Reading a minibinder interface through its substitutions

The target is the ribosomal protein eL8/eL30/eS12/Gadd45 domain-containing protein from Candidatus Woesearchaeota, or possibly one domain of it: MKKAGAKGIKAEKIKEYLDQRRLVIGTDRTISSLKRGRLEAVFITTNTPERVIKDIRHYAGISNAKVVPLKIPNEEFGIVCKKQYPISVAGVVKA

The starting design is a 93-residue minibinder: MSKEEKERERKKEEYFERWAKLKKKLYEEEGKREGKRMGIILARLFEFPPELLKRLLPPSPYGDPSDENAEEFDRLYEEAKEKIKKEVEEELQ

Predicted starting complex, target first:
């Protein structure tokens, strides 16, 4: 497969967050952390379910966290996060 | 009897084929970067038990597993990877 722009421009940054242990992975854990105001940003994929996106935007608005839509589906995001399964949502813990 | 068991196994194998293709892509990238030794280790991980995948990674309406299932899967996956790594190192020495 050719090196296309299918990967989000933030893949390298996401791997940096992983290395820094600042990445919260998975819908359940990310929403819980967002409700507690612990996140500065939340990543969603092209196929994150709409009801999850609505919840994330709601809580992010309250806690001033940035919502960053990625250009890749959850299967590719799982690979970026070094997981053996898809990941729909991940968050970045505040410094 | 034996044919019926083979049919059930064939259907299970079809169900997980998509997951195997995704894992194969991941493992090919790691193998290219890590060289021949890592490529062999990653290829054997494709045979990770499908029963475990079904139990811990069922289809999800949210597109990712629950925290509990993900944590258990990650632990078991790392244990299997370490075991296979030792086996490959012994065979290559």
């Amino acid at each position: 497969m050719k090196k296309a722009g299918a990967k989000g421009i933030k893949a390298e940054k996401i791997k940096e967050y992983l290395d820094q242990r600042r990445l919260v992975i998975g819908t359940d854990r990310t929403i819980s952390s967002l409700k507690r105001g612990r996140l500065e940003a939340v990543f969603i994929t092209t196929n994150t379910p709409e009801r999850v996106i609505k919840d994330i935007r709601h809580y992010a608005g309250i806690s001033n966290a940035k919502v960053v839509p990625l250009k890749i589906p959850n299967e590719e995001f799982g690979i970026v996060c070094k997981k053996q399964y898809p990941i729909s949502v991940a968050g970045v813990v505040k410094a | 009897m034996s044919k019926e068991e083979k049919e059930r196994e064939r259907k299970k194998e079809e169900y997980f084929e998509r997951w195997a293709k995704l894992k194969k892509k991941l493992y090919e990238e790691e193998g290219k970067r890590e060289g021949k030794r890592m490529g062999i280790i990653l290829a054997r991980l494709f045979e990770f038990p499908p029963e475990l995948l079904k139990r811990l990674l069922p289809p999800s309406p949210y597109g990712d597993p629950s925290d509990e299932n993900a944590e258990e899967f990650d632990r078991l996956y790392e244990e299997a990877k370490e075991k296979i790594k030792k086996e490959v190192e012994e065979e290559l020495q």

The site on the target includes a loop from K83 to S88, a helix carrying N74, E75, E76 and I79, and patches around T27 and P49. The binder meets it with its first and third helices and the loop preceding the third. All structures and outcomes here are computational predictions, scored at the interface, and none is measured. Each variant alters the working design, the best binder so far, and replaces it only if superior.

What happens with P to W at position 61 and A to I at position 70? The variant is inferior by the score, and its placement is uncertain. In the working design, loop residue P61 grazes target P49, while A70 in the third helix rests on target Y85. Either larger side chain might crowd its neighbours.

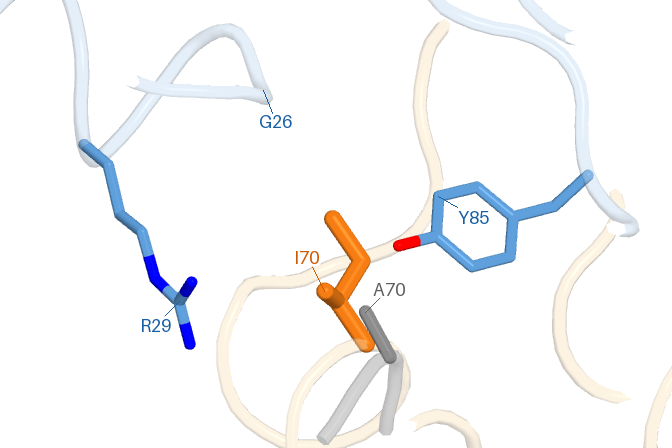
A to I at position 70 near target G26, R29 and Y85, with the old side chain gray, the new one orange and target residues blue. These views use one predicted model apiece and draw its polar contacts as dashes; the discussion ignores those that don't recur across predictions.

How about L to I at position 22 and Y to R at position 77? The modelled interface deteriorates, with no reliable pose. Binder L22, in the first helix, packs against target E75 and I79, and Y77, in the third, against target Q84. Isoleucine branches closer to the backbone and may fit less well, but arginine could also be responsible.

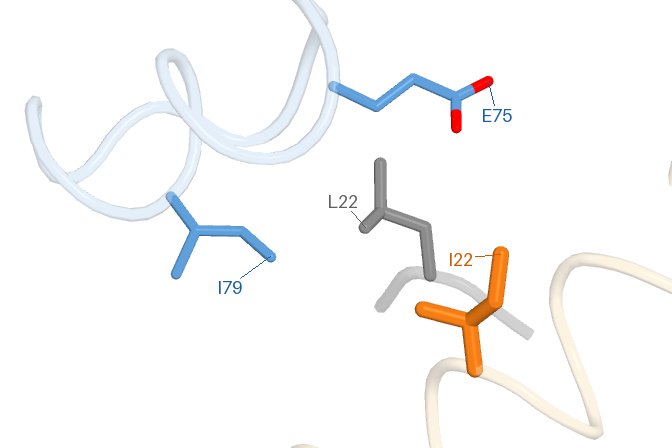
L to I at position 22 beside target E75 and I79, overlaid on the earlier pose.

What follows from A to K at position 43, P to K at position 50 and D to E at position 67? This is a better predicted binder and becomes the working design. Positions 43 and 50, in the second helix, make no lasting target contact. Binder D67, in the third, forms a salt bridge with target R29 but lies near the like charge of target D28. E67 gives up the bridge, still packs on R29 and makes a backbone hydrogen bond with D28. Its extra length may ease repulsion, though the lysines could contribute. Binder Y15 also gains target P86.

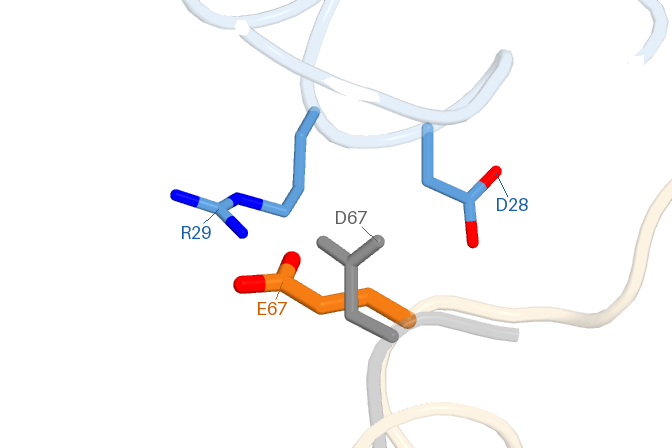
D to E at position 67, with target D28 and R29.

What of Y to K at position 62, G to L at position 63 and Y to N at position 77? The variant is predicted to bind worse. In the binder's loop, Y62 packs on target T27 and V52, and G63 makes backbone hydrogen bonds with target N74 and S88. Both replacements lean on target P49, and only K62 bonds to N74 and S88. Binder N77 still contacts target Q84. Losing glycine's flexibility may be costly.

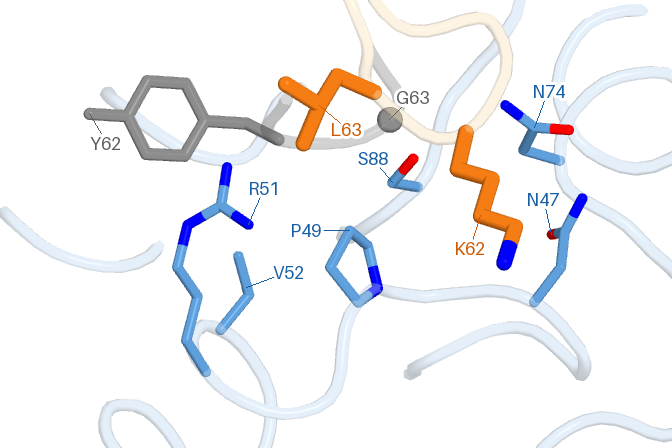
Y to K at position 62 and G to L at position 63 near target P49, V52, N74 and S88, with the old binder overlaid on the new pose.

Where does L to F at positions 26 and 57 lead? It gives a poorer predicted binder. Position 26, in the first helix, only brushes target I79 and Q84 either way, and loop position 57 keeps target Y85. The rings find no new partners, and the contacts do not clearly explain the decline.

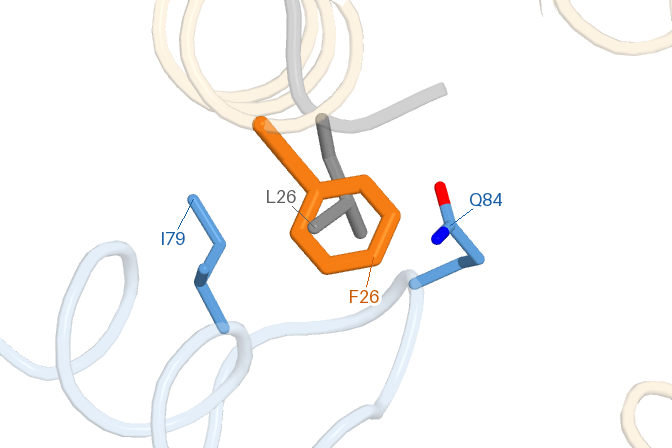
L to F at position 26, with target I79 and Q84.

What about R to L at position 18, E to K at position 67 and A to G at position 70? The modelled interface deteriorates sharply, and the pose is unresolved. Leucine cannot make the salt bridge from the binder's first-helix R18 to target E75. Lysine brings positive charge toward target R29, and glycine removes the methyl group lying on target Y85. Any of these could hurt.

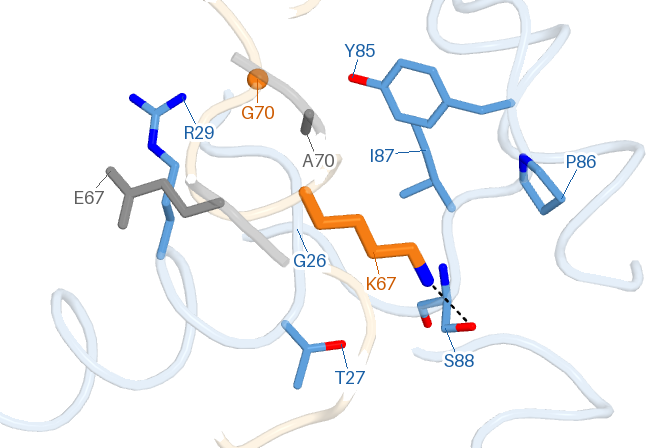
E to K at position 67 and A to G at position 70, near target R29 and Y85.

How does the binder fare with D to I at position 64 and D to F at position 74? It is far inferior by the score and cannot be placed confidently. Loop residue D64 hydrogen-bonds to target T27 and the backbone of target T27, S88 and V89. D74, in the third helix, pairs with target K83 and hydrogen-bonds to target Y85. Nonpolar side chains cannot supply these bonds, a likely reason for the loss.

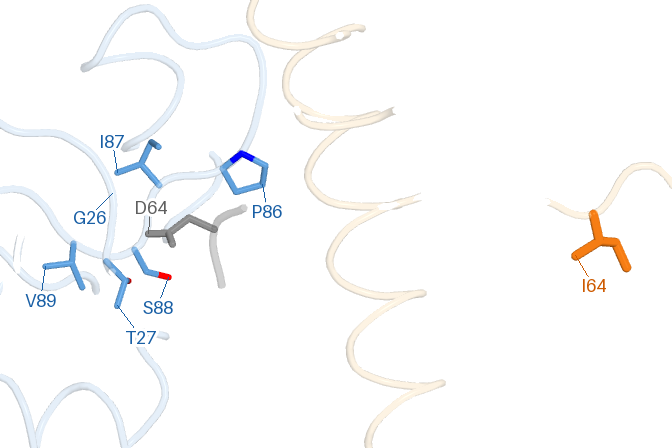
D to I at position 64 near target T27, S88 and V89, overlaid on the earlier pose.

What comes of K to D at position 23 and D to Y at position 74? The variant is predicted to bind much worse, with no dependable pose. Binder K23, in the first helix, only skims target Q84, so suspicion falls more on position 74: tyrosine can hydrogen-bond but has no charge for target K83.

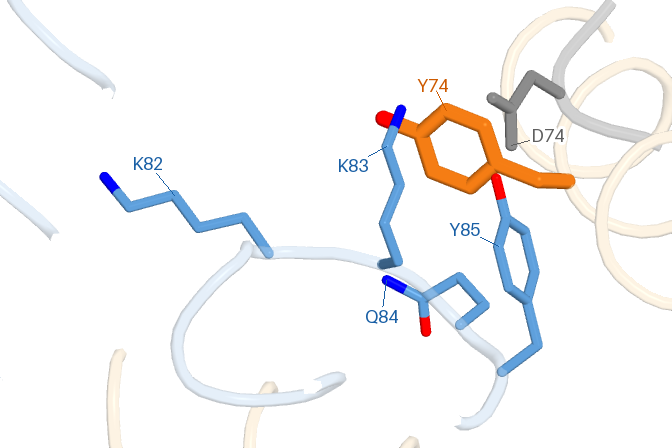
D to Y at position 74 near target K83, Q84 and Y85, overlaid on the earlier pose.

And L to K at position 22, D to V at position 64 and E to D at position 67? This is a poorer predicted binder of uncertain placement. Lysine puts a charge near hydrophobic target I79, valine has no side-chain oxygen for the target's backbone, and aspartate may restore repulsion with target D28. Their effects cannot be separated.

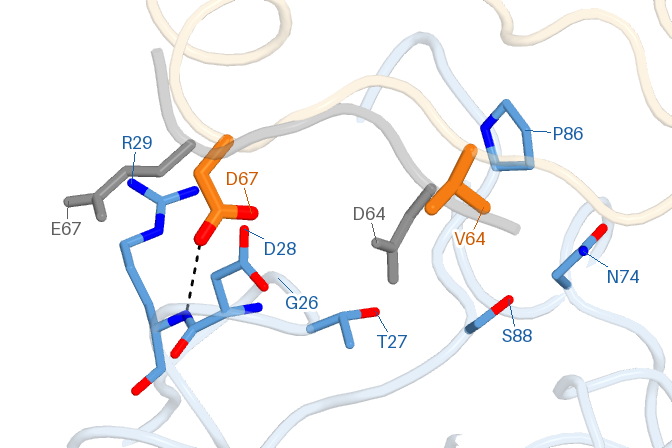
D to V at position 64 and E to D at position 67, near target T27, D28, R29 and S88.

What results from D to S at position 64, P to L at position 65 and E to Q at position 67? The variant scores as greatly inferior, and no pose is convincing. Serine is polar but probably too short to replace aspartate's network. Leucine replaces a loop proline resting on target Y85, and glutamine removes the negative charge beside target R29.

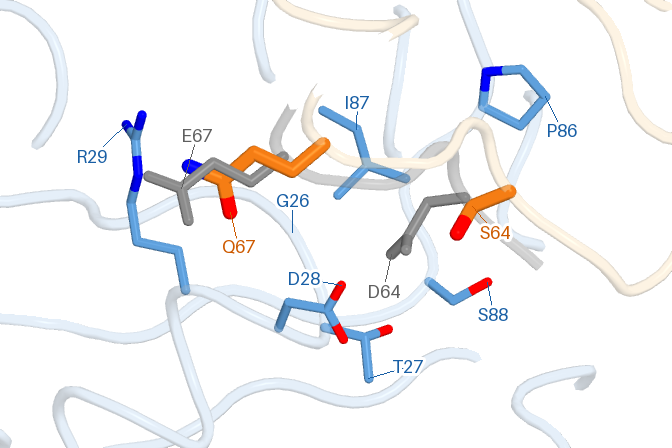
D to S at position 64 and E to Q at position 67, near target T27, R29 and S88.

How do P to T at position 65 and Y to F at position 77 play out? The modelled interface deteriorates greatly, leaving the placement in doubt. Threonine is more polar than the proline on target Y85, while phenylalanine keeps the ring that meets target Q84 but lacks the hydroxyl. The contacts do not explain so large a loss.

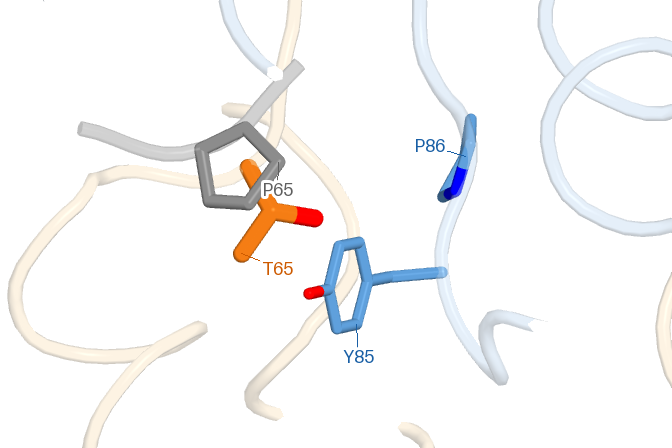
P to T at position 65, with target Y85 and P86.

What about Y to F at position 62 and D to Y at position 64? This is a much poorer predicted binder, without a trustworthy pose. Phenylalanine could plausibly keep the packing on target T27 and V52. The likelier trouble is a bulky ring where binder D64 nestles against the target's backbone.

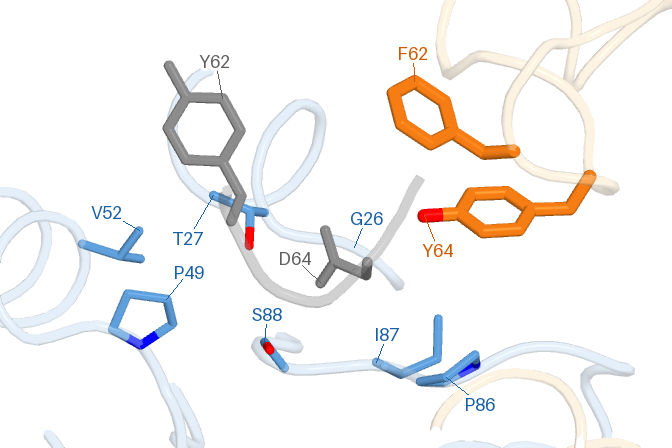
Y to F at position 62 and D to Y at position 64 near target T27, V52 and S88, overlaid on the earlier pose.

What happens with P to E at position 49 and Y to N at position 77? The variant is far superior by the score and becomes the working design. Binder position 49, in the second helix, goes from no steady contact to grazing target Q84, while position 77 loosens its contact with Q84. Binder Y15 leaves target P86 for target N47 and N74, hydrogen-bonding to the N47 backbone, and binder L57 loses target Y85. The binder may be settling differently, but neither substitution can be credited alone.

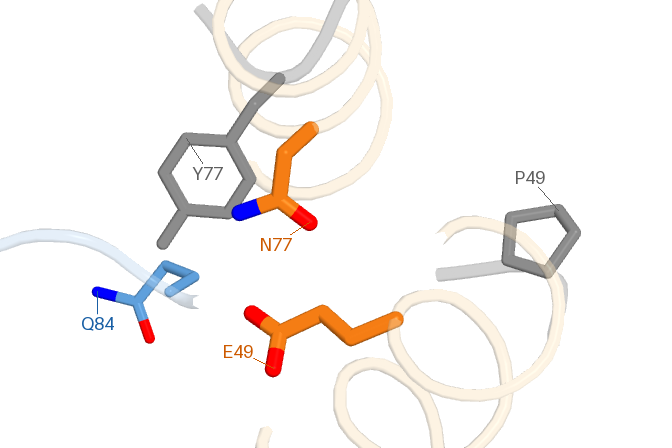
P to E at position 49 and Y to N at position 77, with target Q84.

What of Y to I at position 15, Y to E at position 62 and P to L at position 65? The modelled interface improves, and all three are carried forward. In the first helix, I15 trades tyrosine's contacts, including target N47 and N74, for target P86, which binder L53 now also touches. Binder E62 keeps target T27, exchanges target D28 and V52 for P49, and moves its backbone hydrogen bond from target S88 to N74. Binder L65 stays on target Y85. Better nonpolar packing around P86 may explain the gain.

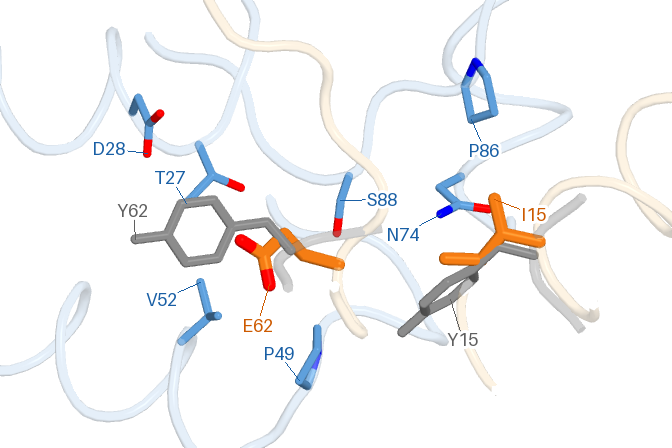
Y to I at position 15 and Y to E at position 62, near target T27, P49, N74 and P86.

Where do K to E at position 32, P to R at position 59 and G to L at position 63 lead? The variant is predicted to bind far worse. Positions 32 (first helix) and 59 (loop) have no steady target contact. Binder G63 only brushes target P86, whereas L63 presses on target P49. Binder P61 loses P49 and D64 loses its bond to target V89, suggesting a displaced loop.

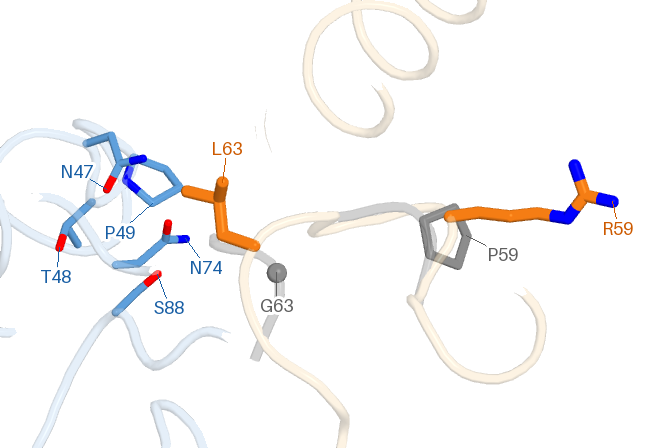
P to R at position 59 and G to L at position 63, near target P49, N74 and S88.

How about R to E at position 55, G to L at position 63 and K to L at position 81? The modelled interface deteriorates substantially. Positions 55 and 81, in the second and third helices, lack steady target contacts, and L63 merely skims target N74 and P86. Binder I15 loses its packing on P86, E62 its bond to N74 and D64 its packing on target G26. Leucine may be distorting the loop, though it is never tested alone.

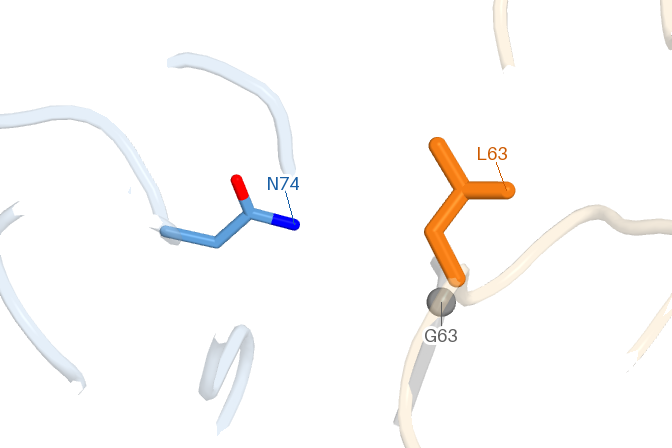
G to L at position 63, with target N74.

The best design overall, with a confidently modelled interface, is predicted to bind far better than the start: MSKEEKERERKKEEIFERWAKLKKKLYEEEGKREGKRMGIILKRLFEFEKELLKRLLPPSPEGDLSEENAEEFDRLNEEAKEKIKKEVEEELQ

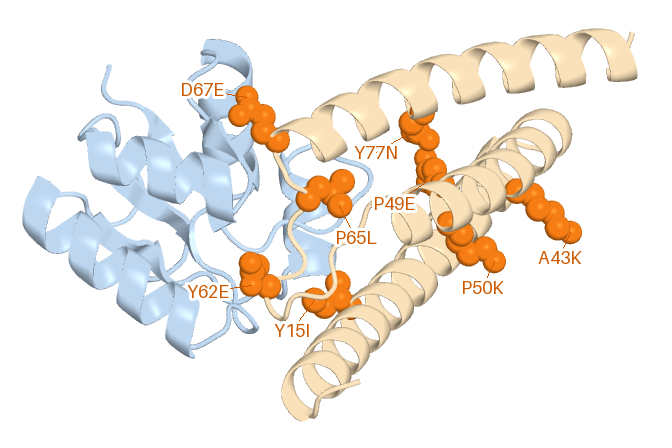
The final complex, with the target pale blue, the binder pale orange and side chains that differ from the start as orange spheres.

What does this target want? The predictions favor aspartate at binder position 64, bonding to target T27, S88 and V89, with glycine before it. They favor complementary charges: binder R18 for target E75, E67 for target R29 and D74 for target K83. Target Y85 and P86 suit nonpolar cover from binder I15, W19, L53, L65, A70 and F73. Binder L22 and L26 line the target's E75 to I79 stretch, while binder W19, K23 and Y27 hydrogen-bond to target Q84.

Binder E62, L65 and N77 belong to the best design, but other variants changing those positions lose, so context appears to matter. The predictions argue against replacing binder D64, putting aromatic rings at position 74, leucine at 63 or lysine at 67. Because substitutions always come in groups, these preferences remain inferences.